User: The target is a flavin reductase like domain-containing protein from Aliiroseovarius, and the binder is a 71-residue minibinder.

Target sequence: MKSFNPGPEHAAELRGVLGTFPTGVTVVTTSALIAGKRQPVGMTVNSFTSVSLDPPLVLWCPALVSARHDVFVTAEHFAIHILAETQRELAQHFARNGDDFTRVPHQIDDHGVPHLEGCVARLDCITERVMDGGDHSIILGRVLRASHDMSASLAFRAGKFGAFREGV

Starting binder: MKREPPKGFIEVDEKRLKYYKRYYNAYKQDPSVLNDFDFQQFFSDDFDLLIDENGNLVNVYIKDFLGLKGR

Computed backbone of the complex, before any changes:
């Protein structure tokens, strides 16, 4: 088993080690008011995890280097979309673009938050707490409503998209 | 280097500039980091990067999603 001490010269190696843990893929949405106009914003991350069932809490971690970071740490409401295996293009879209919803089917909820279509699950959240996580922030959300269907989830491991398959 | 941010962009603070420099250097060492969602954003329309003649990242301007410069 190979060992190393994390640091700037080993950042790629640490990223590789962390990437061995398979995750789902999410798109998180909110909106900002700019000059009186509501501007929808979306962001693809895989740094989602459950925290608590009672109270119902989840977290996710936007990077400080993201131009969208400040929108999400200041947002009161947001929605986390767990993507289906058929939604790879949506994941790629919001990885690279935060404000182009012109070709993305969605509806705006009572809090101004975009709800995307076709996902495995959506968690409609209110921000509970924002914490410092080094080069990321940690956003703790309280889940106000959860919606789901029975579709298969999009997976991500070692920089590659995939799918979960049950088996023995 | 001192210049005005491009229209619709704001200058990042020193804490963030430190992380941007780390991300840029990681890319220079290993371009496959672009498989990571965080790095994909780095080479998007969200950013304007100021790189000196030696290829070093000097400053970063980011899209003003909150509209702070117009207030």

Where do they meet?

Advisor: The site includes the target's helix around R15, a largely hydrophobic patch around V45 and F156, and the stretches from A63 to V71 and A95 to D99. All structures and outcomes here are computed, with each verdict resting on a predicted interface score rather than an experiment.

User: Each trial mutates the best design so far, the parent. What does Q40V do?

Advisor: Predicted affinity is about the same. In binder helix 3, valine rests against target A95 just as glutamine does, so that contact apparently needs no amide. The parent stays.

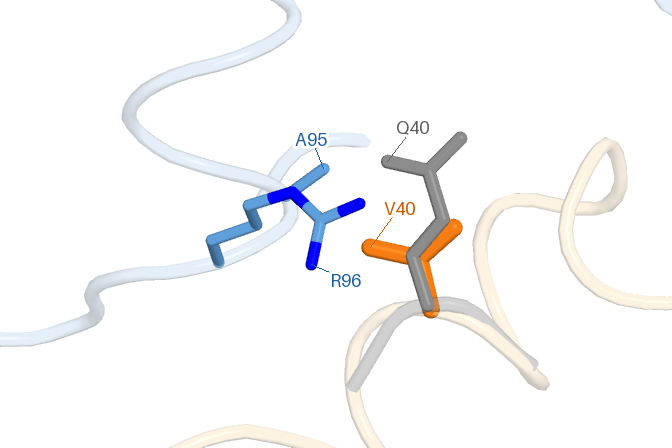
Q40V near target A95 and R96, with the old side chain gray, the new one orange and target residues blue. Each close-up shows one of several predicted models, with close polar atoms joined by dashes; the text counts only contacts that most of the models share.

User: And V33I, in helix 2?

Advisor: It ties with the parent by the score. Valine only grazes target R15, while the longer isoleucine settles against it, but the added contact brings no clear benefit and is not kept.

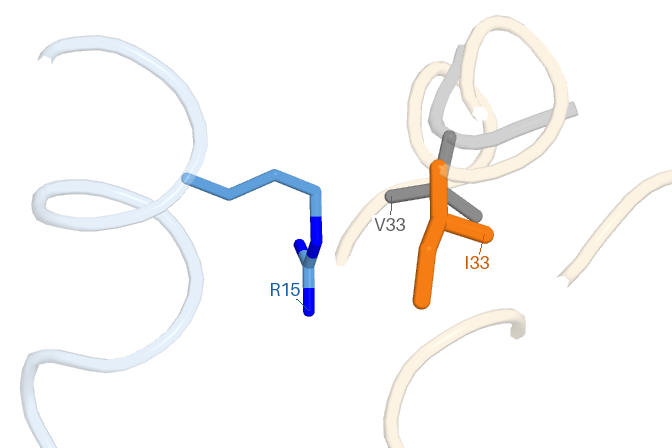
V33I beside target R15.

User: What about the loop mutation D46E?

Advisor: Predicted affinity is much higher, and this becomes the parent. Aspartate lies against target A67 and forms a salt bridge with target R68. Glutamate keeps the bridge, leaves A67 and hydrogen bonds to the backbone of target G98. Its extra methylene may relieve an awkward placement of the charge, so the new bond need not be the whole explanation.

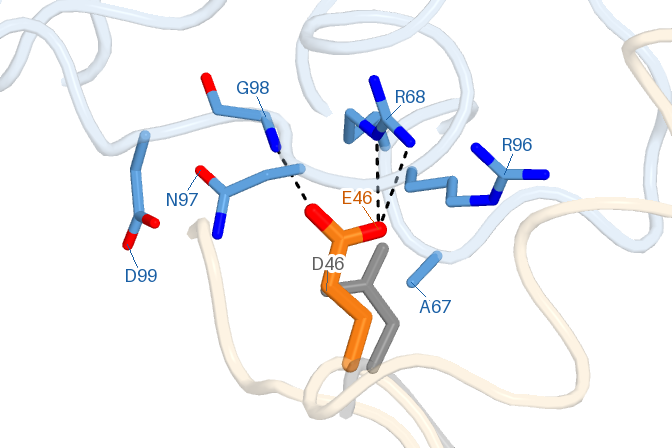
D46E among target A67, R68, G98 and D99.

User: How does Y23F fare?

Advisor: The score is essentially unchanged, so tyrosine stays. Either ring reaches from helix 1 to target V65, suggesting that the hydroxyl adds little in this parent.

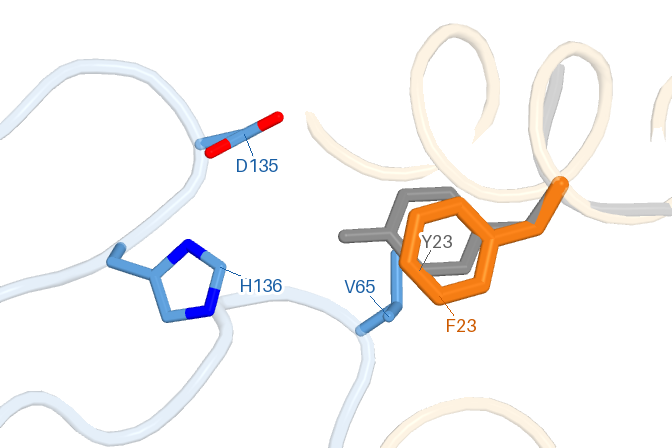
Y23F near target V65, D135 and H136.

User: What happens with Q40D?

Advisor: Predicted affinity holds steady, and the parent is retained. The shorter, charged aspartate gives up glutamine's packing against target A95 and only brushes that residue and neighboring R96. This position seems tolerant.

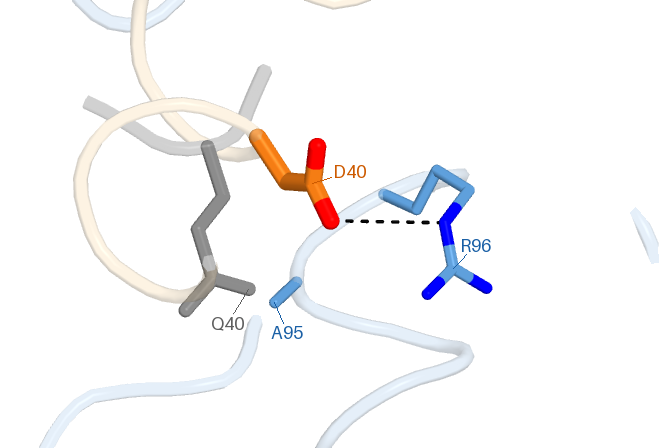
Q40D beside target A95 and R96.

User: And F37G, in helix 3?

Advisor: It is level with the parent by the score and is not adopted. Phenylalanine covers target V25, T44, V45, N46, F156 and F161, a patch that glycine hardly reaches. However, binder F39 moves from target R15 onto T44 and V45, which may compensate for the missing ring.

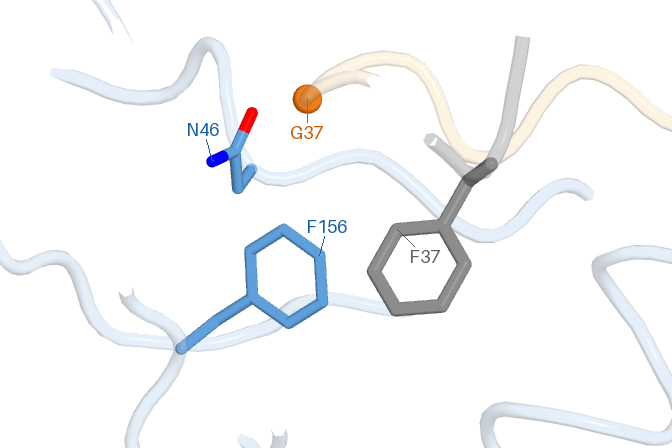
F37G near target N46 and F156, with the old binder laid onto the new pose.

User: What do Y23H and K63L do together?

Advisor: Predicted affinity is lower, so both are dropped. Histidine loses tyrosine's contact with target V65 and only skims target R15. In strand 3, leucine cannot replace lysine's salt bridge to target D99. Either loss could be responsible.

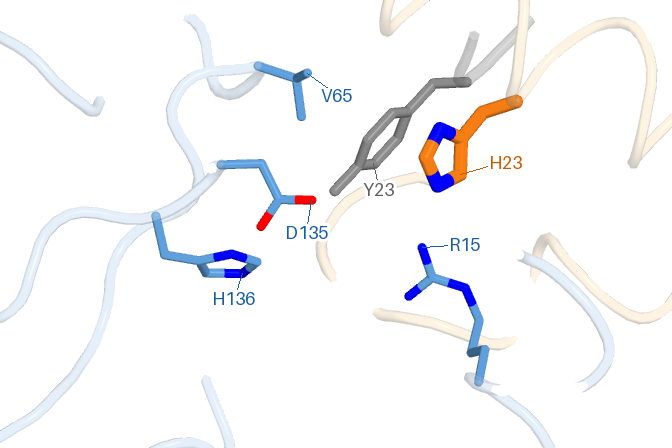
Y23H with target R15, V65, D135 and H136.

User: How about R22I, in helix 1?

Advisor: It is far superior by the score and becomes the parent. Arginine has no stable target contact, whereas isoleucine meets target P8. Binder Y23 also gains packing and a hydrogen bond with target D135, and binder A26 reaches target A11. The benefit may come from the whole helix seating better.

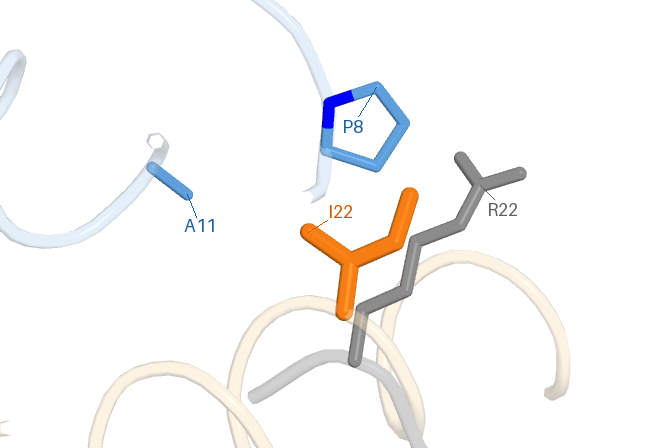
R22I beside target P8 and A11.

User: What does Y20A change?

Advisor: Predicted affinity changes little, and the parent stands. Alanine loses tyrosine's packing and backbone hydrogen bond at target V65, and nearby binder Y23 lets go of target D135. Binder Q41 gains contact with target R68, but the contacts do not clearly explain why the losses are tolerated.

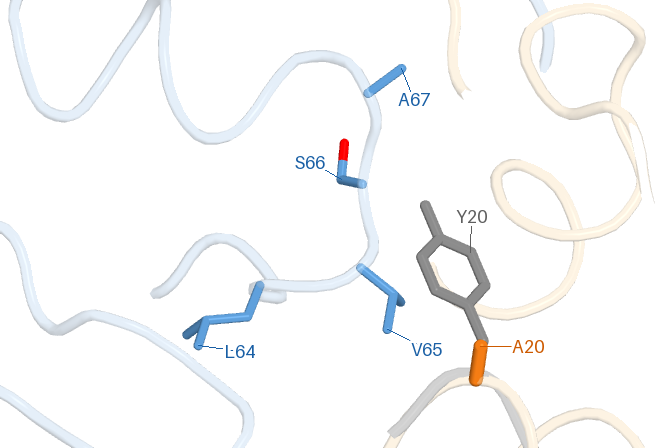
Y20A near target L64, V65, S66 and A67.

User: And L68R?

Advisor: The two designs are comparable by the score, so leucine stays. This binder loop position goes from no lasting contact to a salt bridge with target D70, while binder A26 loses target A11. An exposed charge pair may gain little over contact with water.

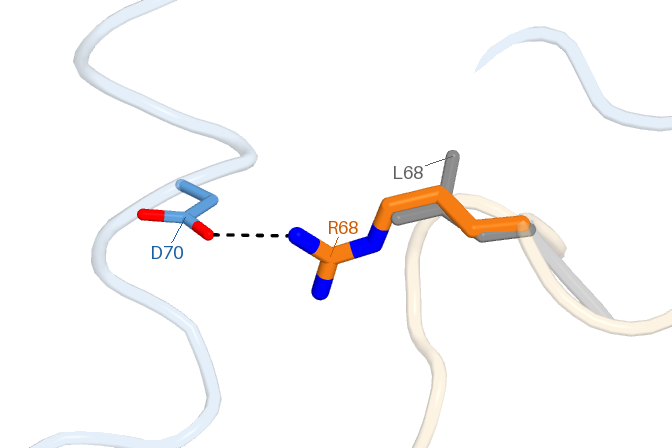
L68R beside target D70.

User: What about F37N with K63H?

Advisor: Predicted affinity is much lower, and the pair is rejected. Asparagine abandons phenylalanine's hydrophobic patch, only grazing target N46, and histidine loses the salt bridge to target D99. A polar amide may suit that patch poorly, but the two mutations' effects cannot be separated.

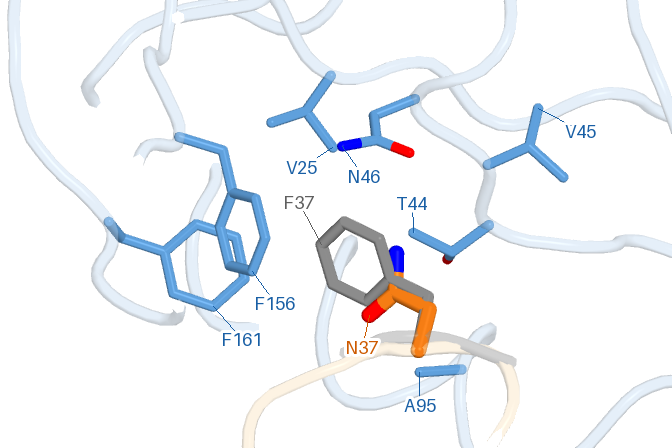
F37N with target V25, T44, V45, N46, F156 and F161.

User: How does A26Q compare?

Advisor: It is inferior by the score, so alanine remains. Alanine fits against target A11 and A12. Glutamine keeps A11 and hydrogen bonds to target R15, but binder I22, Q29 and V33 lose contacts with target P8, E9 and A12, respectively. The larger side chain probably disturbs the close fit of helix 1.

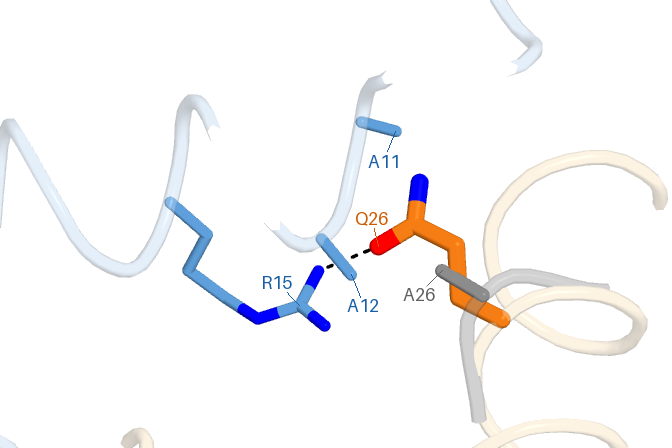
A26Q near target A11, A12 and R15.

User: And D36S with F37I?

Advisor: Predicted affinity is similar, and neither is carried forward. Serine still touches target R15 but loses the salt bridge, which binder D38 takes up. Isoleucine keeps part of the ring's footprint, at target T44, N46 and F156. These partial replacements may be enough.

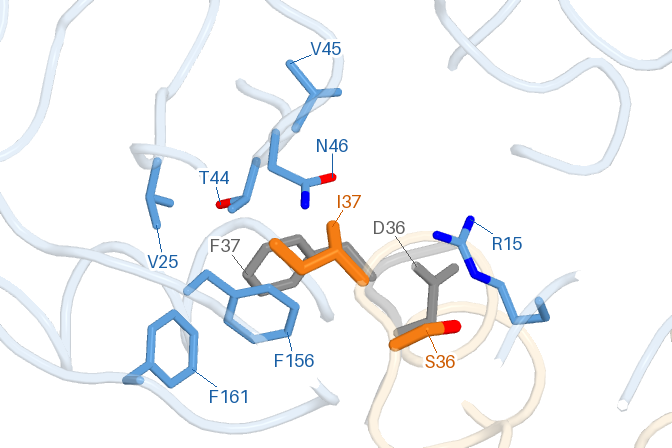
F37I and D36S with target R15, T44, N46 and F156.

User: What does E46A do?

Advisor: It roughly matches the parent by the score, and glutamate stays. Alanine loses the links to target R68 and G98, while binder Q40 gains a hydrogen bond to target R96 and binder Q41 one to the backbone of target T44. These may compensate, or the earlier gain may owe much to removing aspartate.

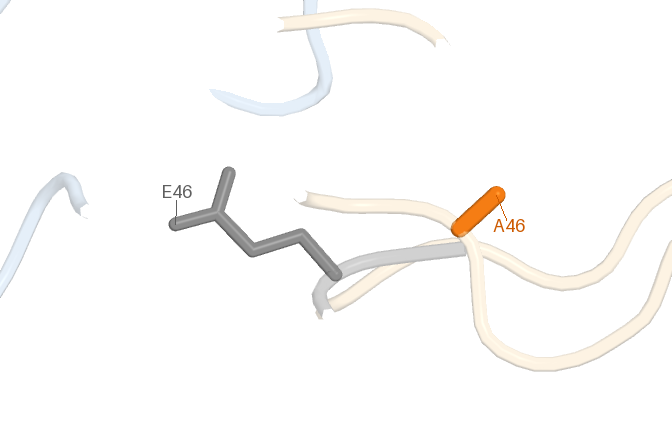
E46A, with the old binder laid onto the new pose.

User: How about F37P?

Advisor: Predicted affinity is lower, leaving the parent in place. Of the ring's contacts, proline retains target T44 and F156, and binder D38 loses target A63. Since glycine is tolerated here, lost bulk alone is an unlikely cause. Proline's rigid backbone may hinder a compensating adjustment.

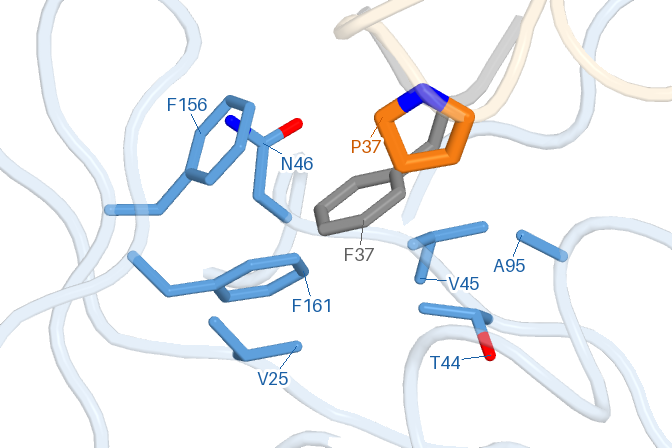
F37P with target V25, T44, V45, N46, F156 and F161.

User: And the loop mutation F65I?

Advisor: By the score it is inferior, and it is discarded. Phenylalanine spans target V41, A67, R68, V71, G98 and D99, while isoleucine reaches only A67, R68 and V71. Both are hydrophobic, so the ring's size and shape seem to matter.

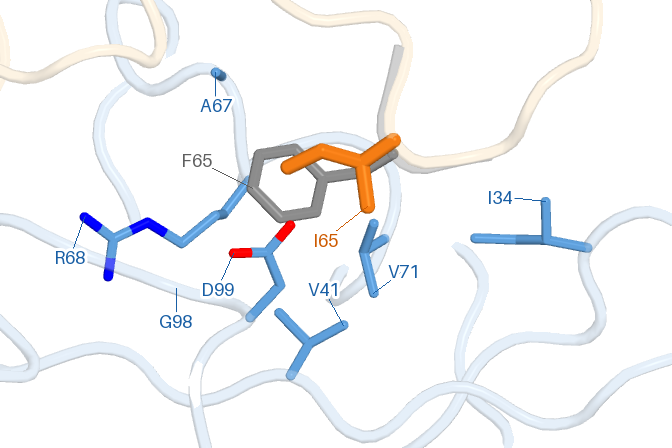
F65I among target V41, A67, R68, V71, G98 and D99.

User: What happens with Q41I?

Advisor: Predicted affinity barely moves, so the parent is kept. In this parent, the helix 3 glutamine only brushes target V65 and S66, and isoleucine only brushes V65. The added hydrophobic surface apparently finds little to cover.

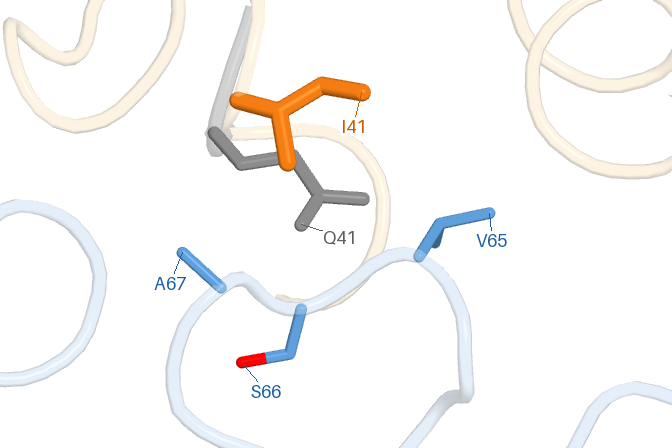
Q41I near target V65, S66 and A67.

User: What about D45P with F47V?

Advisor: Predicted affinity is higher, and the pair enters the parent. Proline lightly touches target R96 from a loop position that had no stable contact. In strand 2, valine gives up phenylalanine's packing on target V65, S66 and A67. Farther away, binder Q29 gains hydrogen bonds to the backbone of target P8 and A12, while binder I22 leaves P8. A shift in seating may explain the gain, but neither mutation can be credited alone.

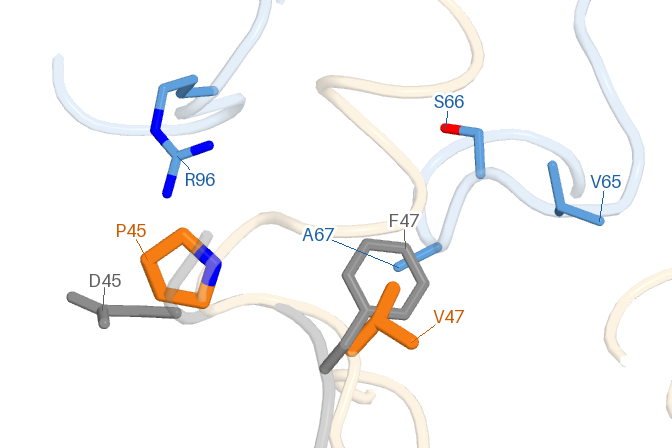
F47V and D45P with target V65, S66, A67 and R96.

User: And V33F?

Advisor: This variant is inferior by the score, so valine stays. Valine now sits against target A12, whereas phenylalanine lies on target R15. Binder I22 regains target P8, but binder Q29 loses its new hydrogen bonds. Isoleucine is tolerated in an earlier parent, so the ring may be too bulky for this fit.

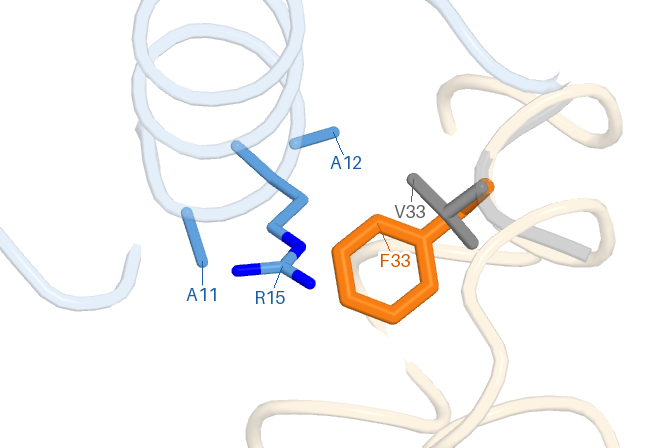
V33F near target A11, A12 and R15.

User: Which design is best overall?

Advisor: The one carrying R22I, D45P, D46E and F47V, whose modelled interface is confident and whose predicted affinity is much higher than the starting binder's.

Final binder: MKREPPKGFIEVDEKRLKYYKIYYNAYKQDPSVLNDFDFQQFFSPEVDLLIDENGNLVNVYIKDFLGLKGR

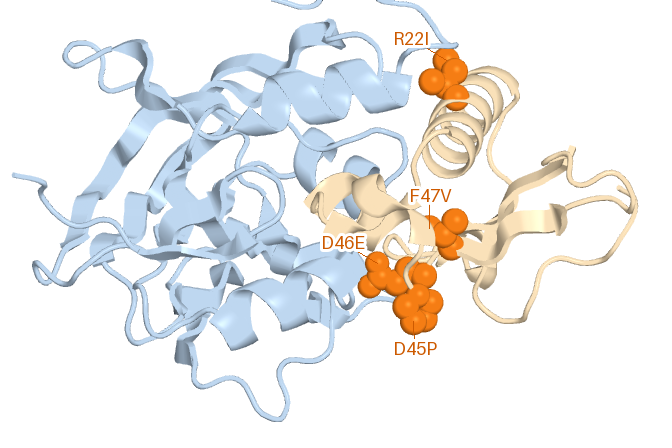
The final complex, with the target pale blue, the binder pale orange and side chains that differ from the start as orange spheres.

User: What does this target want from a binder?

Advisor: The predictions favor a large aromatic side chain at binder position 65, against target V41, A67 and V71. They favor glutamate over aspartate at 46, near target R68 and G98, although alanine also serves. Binder K63, opposite target D99, looks worth keeping, but it is only ever changed alongside another residue. Binder F37 covers the hydrophobic patch, where glycine is tolerated, as is isoleucine paired with D36S.

Facing target P8 to R15, the predictions favor isoleucine over arginine at binder position 22 and compact side chains at 26 and 33, which seem to leave binder Q29 room to bond with the target backbone. They also favor binder P45 and V47 as a pair, while positions 40 and 41 accept the substitutions tried.

They disfavor bulk at 26 or 33, proline at 37, isoleucine at 65, and the pairs Y23H with K63L and F37N with K63H. A new hydrogen bond or salt bridge does not guarantee higher predicted affinity, so each is best weighed against what shifts elsewhere in the interface.